Engineer: The target is a YjfI family protein from Sphingomonas: MAEPWTIDALAEALRGYDGEFAVQPLEGDEPVLHVTMREHGDLAVFLSAAGDQIVASTLLWPVDEQADADAFNRFILKAQKVVPLSNFAITEVDGRDYYELVGELAAASPIEMIVLELRVLADNAISAADDLRTAFAA

The starting nanobody, numbered sequentially along its chain, is: QVQLQESGGGLVQPGGSLRLSCIASGRTSEIYNMGWFRQVPGKERTFVSGIFLEDGYLYYVNSVKGRFTISRDRAKNTVYLQMNSLKPEDTAVYYCAALRRGAFRFYWGQGTQVTVSS

This is the structural model for those sequences.
């Protein structure tokens, strides 16, 4: 059984992926890794490794810019169950609510599974912004 | 991959009815949601109605509730939009749309024109 990841160990492991990821630990009270997805338009993904799980997160768009947000929220709660490794959530940034795409993994997941999560999350974030935001915003 | 073909558009007087059809072909087992959007020239597409294919949950924008009904024929991979009590503001190009399992990406049809005028 592999040991739970630390942020430093995750950063080291991700740097081994031939420049696919640019990784930077963030200063603060919680251990968070900023991951730039070089093959996904430099999309920013944040990894946290604490307790029982690793959480990957990427910010989408403000809730207050979403046309018919209540209807969209119900739609997405139903739709997301068939899009694995990616869950919609709402998070607050500087007093403003944003949609966020989130993935969770066990703290001791193999690096290959963490990399899969990062790639899938990034693909799904791009698709959501391209297709869901624009279709429902109009 | 997945192809969508709409039919049933046309010219109708206010208060009239039309029935749109959308046939899905290709790798249809990947589709989990189908629905309808509409677009007025010079504006963005807007959602009209949808159906989740697993459980049959139906969904409508408020402006068409009670007037439009989405339905499906599972055997024919077809969804329908029955449009009753049509109003001039319903004039638009209507697009069939489908969501593929595993991603948040729409497939789109070519569109069918609906014109409601006296």
């Amino acid at each position: 059984m592999a040991e739970p990841w630390t942020i430093d160990a995750l950063a080291e492991a991700l740097r081994g992926y031939d420049g696919e990821f640019a990784v930077q630990p963030l200063e603060g009270d919680e251990p968070v890794l900023h991951v730039t997805m070089r093959e996904h338009g430099d999309l920013a993904v944040f990894l946290s490794a604490a307790g029982d799980q690793i959480v990957a997160s990427t910010l989408l768009w403000p809730v207050d810019e979403q046309a018919d947000a209540d209807a969209f929220n119900r739609f997405i709660l139903k739709a997301q169950k068939v899009v694995p490794l990616s869950n919609f959530a709402i998070t607050e940034v500087d007093g403003r609510d944003y949609y966020e795409l989130v993935g969770e993994l066990a703290a001791a997941s193999p690096i290959e599974m963490i990399v899969l999560e990062l790639r899938v999350l990034a693909d799904n974030a791009i698709s959501a912004a391209d297709d869901l935001r624009t279709a429902f915003a109009a | 991959q997945v192809q969508l073909q709409e039919s049933g558009g046309g010219l109708v007087q206010p208060g009239g009815s039309l029935r749109l059809s959308c046939i899905a072909s290709g790798r249809t087992s990947e589709i989990y949601n189908m629905g309808w959007f509409r677009q007025v020239p010079g504006k963005e597409r807007t959602f009209v109605s949808g159906i989740f294919l697993e459980d049959g949950y139906l969904y409508y924008v408020n402006s068409v509730k009670g007037r439009f009904t989405i339905s499906r024929d599972r055997a024919k991979n077809t969804v329908y939009l029955q449009m009753n009590s049509l109003k001039p503001e319903d004039t638009a190009v209507y697009y069939c749309a489908a969501l593929r399992r595993g991603a948040f990406r729409f497939y789109w049809g070519q569109g069918t024109q609906v014109t409601v005028s006296s």

Analyst: All structures and outcomes here are model predictions, plausible but not verified by measurement.

Engineer: What does R105N do in the binder's CDR3?

Analyst: Predicted binding is essentially unchanged. Arginine lies against target S127 and forms salt bridges with D130 and D131, whereas neutral asparagine only grazes S127 and D131. Those charge pairs seem dispensable here. The starting design remains the incumbent.

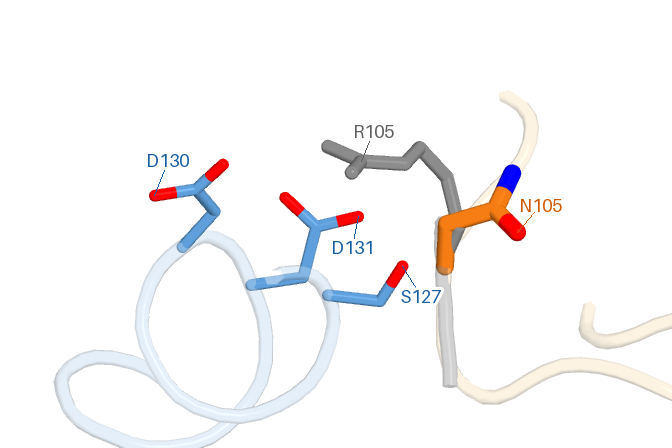
R105N with target S127, D130 and D131, showing the old side chain in gray, the new in orange and target residues in blue. The close-ups each come from a single predicted structure, whose polar contacts are dashed; a bond that most other predictions lack is treated as absent in the text.

Engineer: And F52Q, in CDR2?

Analyst: It makes no real difference to predicted binding, so F52 stays. The ring rests on target F75, K78 and A79, while glutamine just brushes K78. New contacts may compensate, including a salt bridge from binder E44 to target R133 and a hydrogen bond from binder Y32 to the K78 backbone.

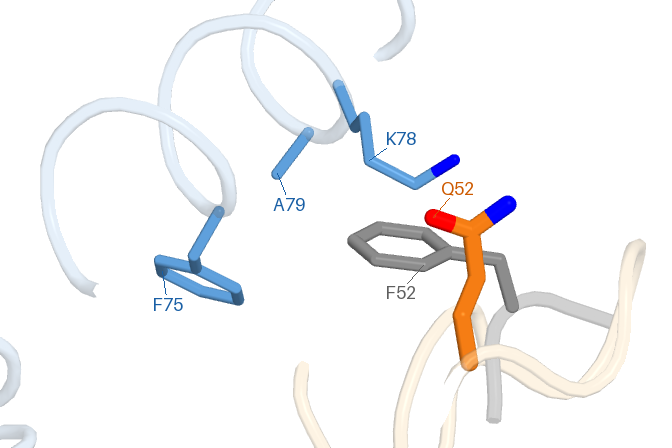
F52Q with target F75, K78 and A79.

Engineer: How does Y32G fare in CDR1?

Analyst: Predicted binding is reduced, and the incumbent stands. Tyrosine covers target A79 and V82, small nonpolar residues that glycine cannot reach. Binder E54 also loses its salt bridge to target K81, though binder Y59 picks up target R74.

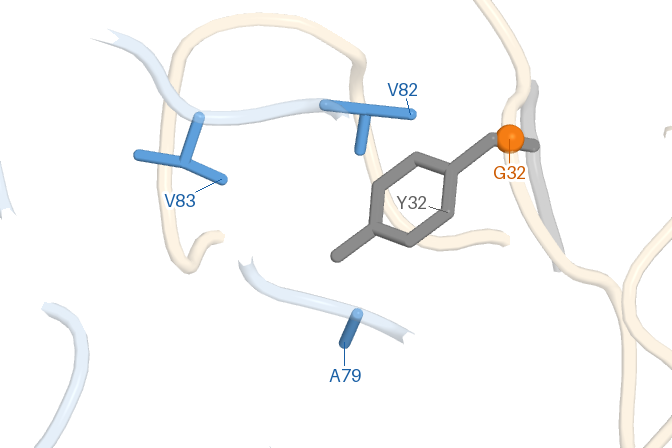
Y32G with target A79, V82 and V83.

Engineer: What about A103S, in CDR3?

Analyst: That improves predicted binding, making this candidate the incumbent. Alanine lightly touches target V83 and N124, and serine adds an equally faint contact with S127. A hydroxyl may suit these polar neighbors, but the contacts don't really explain the gain.

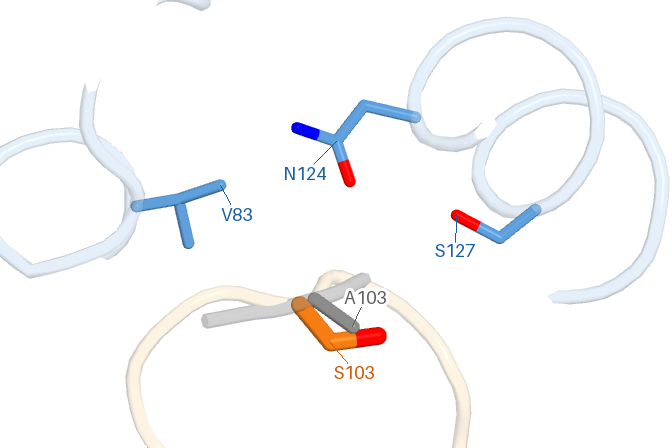
A103S with target V83, N124 and S127.

Engineer: What happens with M34T, in CDR1?

Analyst: Predicted binding holds about level. Neither methionine nor the smaller, more polar threonine has a lasting contact with the target. The edit is not carried forward.

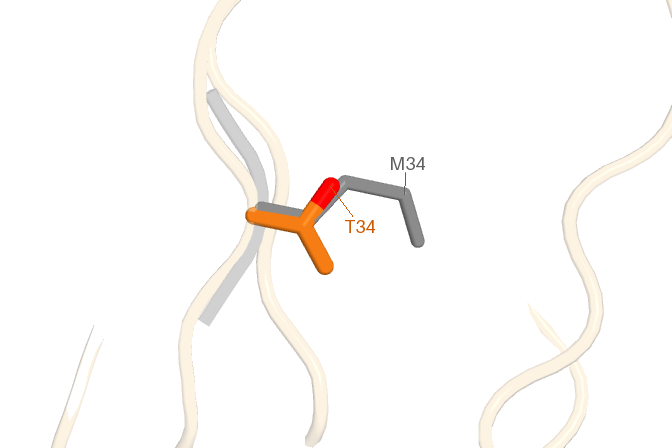
M34T, with no target residue close enough to draw.

Engineer: And L58T+F104W, spanning CDR2 and CDR3?

Analyst: Together they improve predicted binding and give a new incumbent. Binder position 58 has no stable target contact either way. F104 sits in a largely hydrophobic patch formed by target I76, Q80, V83, F88, N124, A128 and L132. Tryptophan keeps those neighbors and also reaches F75, A79 and S127. The larger ring plausibly fills the site better, but neither edit appears alone, so the credit can't be assigned.

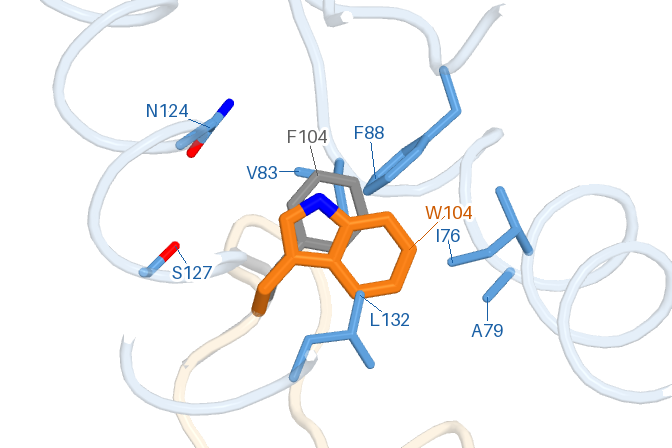
F104W with target I76, A79, V83, F88, N124, S127 and L132.

Engineer: What does G56D do in CDR2?

Analyst: It leaves predicted binding much the same, so G56 stays. Neither glycine nor aspartate engages the target. Nearby, binder E54 gains a salt bridge with target K81, without evident benefit.

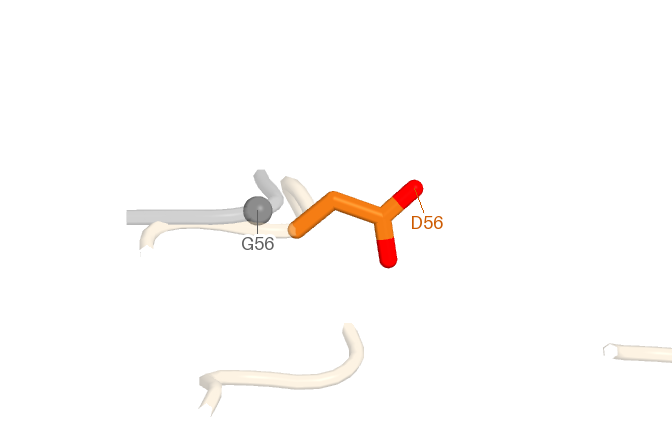
G56D, with no target residue within drawing range.

Engineer: And its neighbor, with Y57F?

Analyst: The candidate has reduced predicted binding and is set aside. Both rings lie against target R74 and K78, but phenylalanine lacks the hydroxyl, and the hydrogen bond to R74 disappears. That bond probably helps in this incumbent.

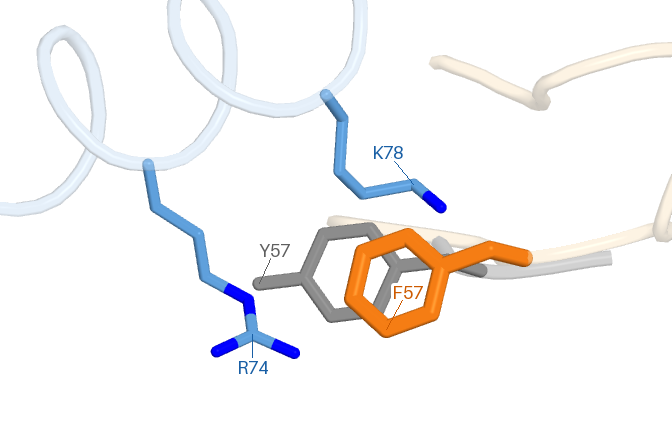
Y57F with target R74 and K78.

Engineer: How about E30S, in CDR1?

Analyst: There is no appreciable change in predicted binding. Neither side chain holds a contact with the target, so the negative charge seems to matter little. The incumbent keeps E30.

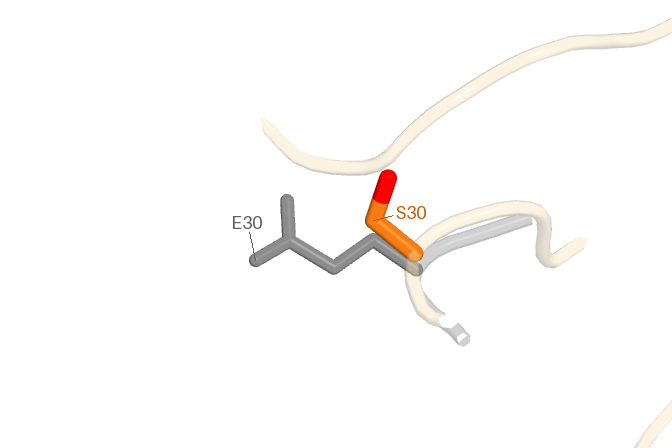
E30S, with no target residue near enough to show.

Engineer: What comes of M34I?

Analyst: Predicted binding is about the same, and M34 stays. Isoleucine, like methionine and threonine, makes no persistent target contact. Elsewhere, binder E54 pairs with target K81 and binder W108 meets target A135, to no clear advantage.

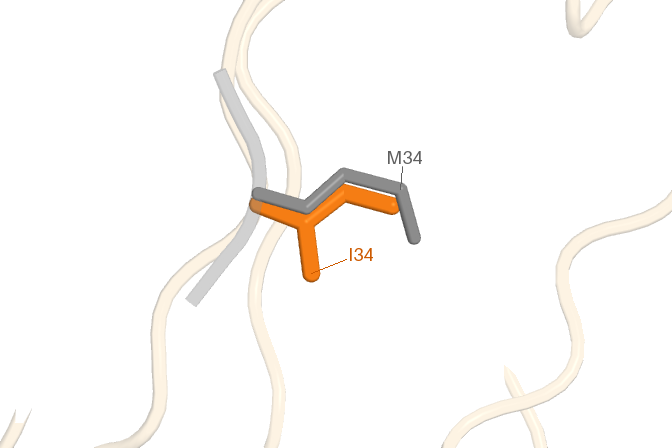
M34I, with no target residue close enough to draw.

Engineer: And N33G, also in CDR1?

Analyst: Predicted binding is improved, and this becomes the incumbent. Asparagine only skims target F75, and glycine gives that up. Binder Y32 now reaches target V83, while framework F47 rests on target A135 and makes a backbone-to-backbone hydrogen bond with A137. Removing the side chain may let the binder settle differently. Binder F37 leaves A135, and Y57 loses its packing and hydrogen bond with target R74, so that bond is not needed in every arrangement.

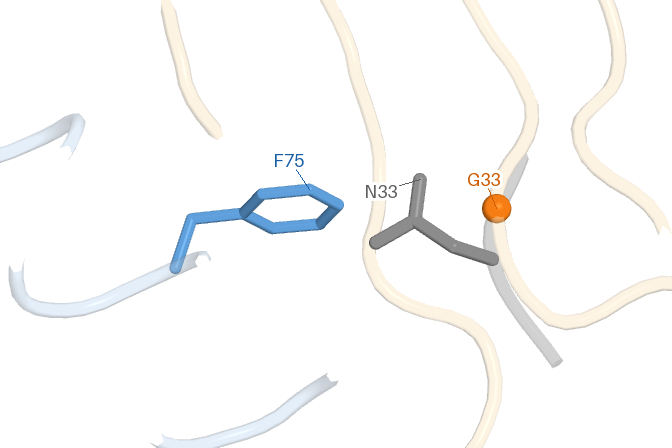
N33G with target F75.

Engineer: What does Y32K do?

Analyst: It sharply reduces predicted binding, so Y32 stays. Tyrosine spans target A79, V82 and V83, while lysine retains only V82. Binder F47 loses A135 and A137, and F52 loses F75, although Y57 regains its bond to R74. Taken with the glycine result, this suggests the nonpolar patch needs a broad ring over it.

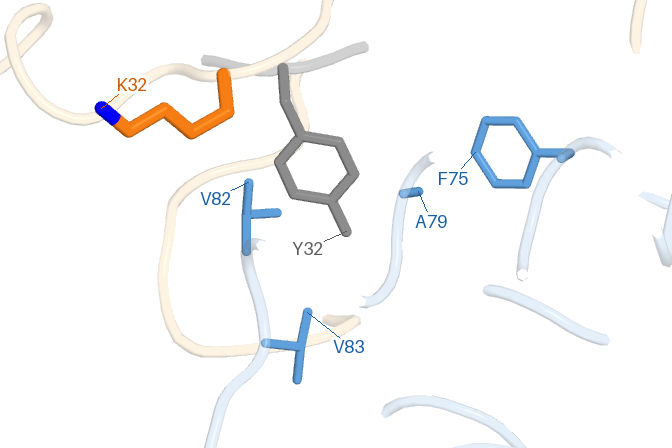
Y32K with target F75, A79, V82 and V83.

Engineer: And Y59R, in CDR2?

Analyst: Predicted binding is greatly reduced, and the incumbent stands. Tyrosine nestles against target A71, F75 and F136, but arginine keeps only F136. A flexible, charged side chain probably suits this hydrophobic surface poorly. The binder's framework also slips, with T46 losing target A138 and F47 losing F136 and its bond to A137.

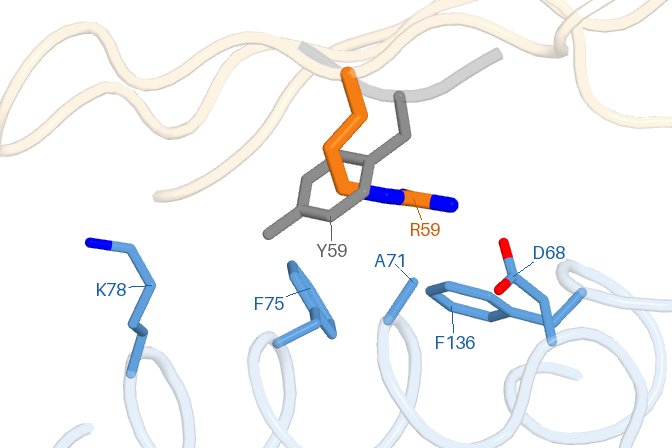
Y59R with target D68, A71, F75, K78 and F136.

Engineer: How does R105L+F106Y fare in CDR3?

Analyst: The pair reduces predicted binding substantially and is dropped. Leucine keeps target S127 but loses the salt bridges to D130 and D131. Tyrosine keeps F106's packing and backbone hydrogen bond with D131, yet trades L132 for A135. Binder Y32, F52 and Y59 also shed contacts. R105N loses the same salt bridges in the starting design without apparent cost, so they may not be the explanation. Either edit, or both, could be responsible.

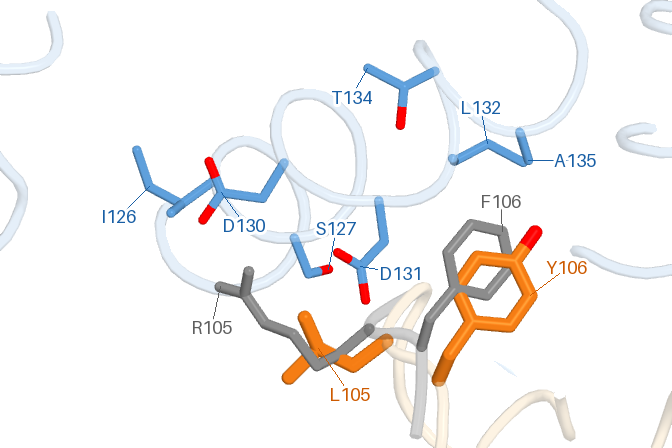
R105L+F106Y with target I126, S127, D130, D131, L132, T134 and A135.

Engineer: What about W104L?

Analyst: Predicted binding is heavily reduced, so W104 stays. In the incumbent, tryptophan contacts target A79, Q80, V83, F88, N124, S127, A128 and L132, with a backbone hydrogen bond to S127. Leucine retains only the packing on V83, F88, N124 and S127, and binder Y32 loses A79 and V83. Hydrophobicity without the ring's bulk appears insufficient.

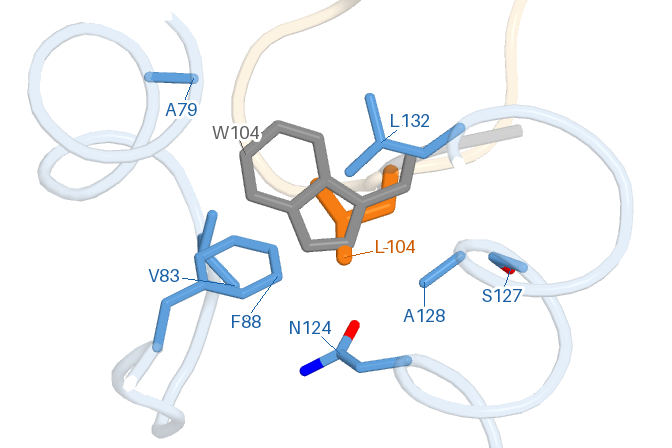
W104L with target A79, V83, F88, N124, S127, A128 and L132.

Engineer: And W104D?

Analyst: A large reduction in predicted binding follows, and the edit is discarded. The model finds no reliable placement for the binder, so there are no new contacts to describe. Presumably a short, charged side chain neither fills the hydrophobic site nor tolerates burial there.

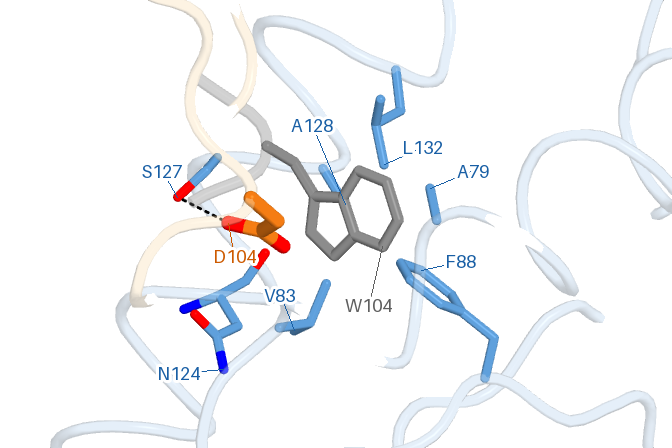
W104D with target A79, V83, F88, N124, S127, A128 and L132.

Engineer: What does R101Y do in CDR3?

Analyst: Predicted binding is much reduced, and R101 stays. Both side chains lean on target V82, so the local contact doesn't explain it. Binder Y32 loses target V83, T46 loses A138 and F47 loses A135, which suggests a wider shift that new contacts from binder F37, Y57 and Y59 fail to offset.

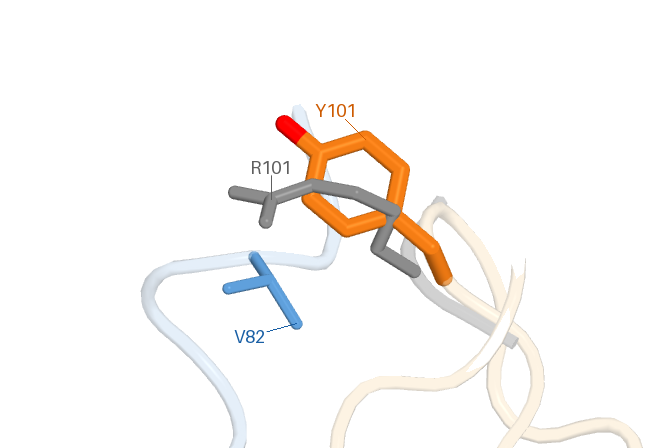
R101Y with target V82.

Engineer: Which design comes out best overall?

Analyst: The incumbent carrying N33G+L58T+A103S+F104W, with a confidently modelled interface and greatly improved predicted binding over the start. Its sequence is: QVQLQESGGGLVQPGGSLRLSCIASGRTSEIYGMGWFRQVPGKERTFVSGIFLEDGYTYYVNSVKGRFTISRDRAKNTVYLQMNSLKPEDTAVYYCAALRRGSWRFYWGQGTQVTVSS

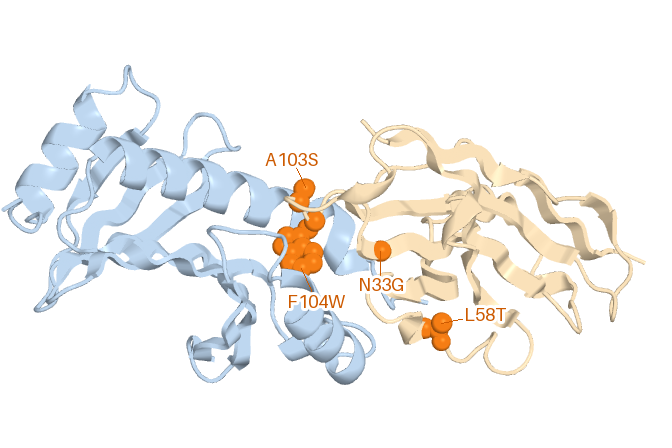
The whole final complex, with the target in pale blue, the binder in pale orange and side chains that differ from the start as orange spheres.

Engineer: What does this target want from a binder?

Analyst: The predictions favor aromatic rings on its hydrophobic patches. Binder position 104 needs a large one, with tryptophan in the best design, among target V83, F88, A128 and L132. Binder Y32 covers target A79, V82 and V83, and Y59 covers A71, F75 and F136. Framework F47 holds target A135 to A137, while the binder backbone bonds to target V82 through G102 and to D131 through F106.

They also favor glycine at binder position 33, serine at 103, arginine over tyrosine at 101 and, depending on the arrangement, tyrosine over phenylalanine at 57. Salt bridges from binder E54, D55 and R105 accompany the best design, but those of E54 and R105 can come or go with little predicted effect. Binder positions 30, 34, 52 and 56 tolerate the edits tried. Avoid R105L+F106Y, and above all avoid replacing the rings at 32, 59 and 104 with smaller or charged side chains.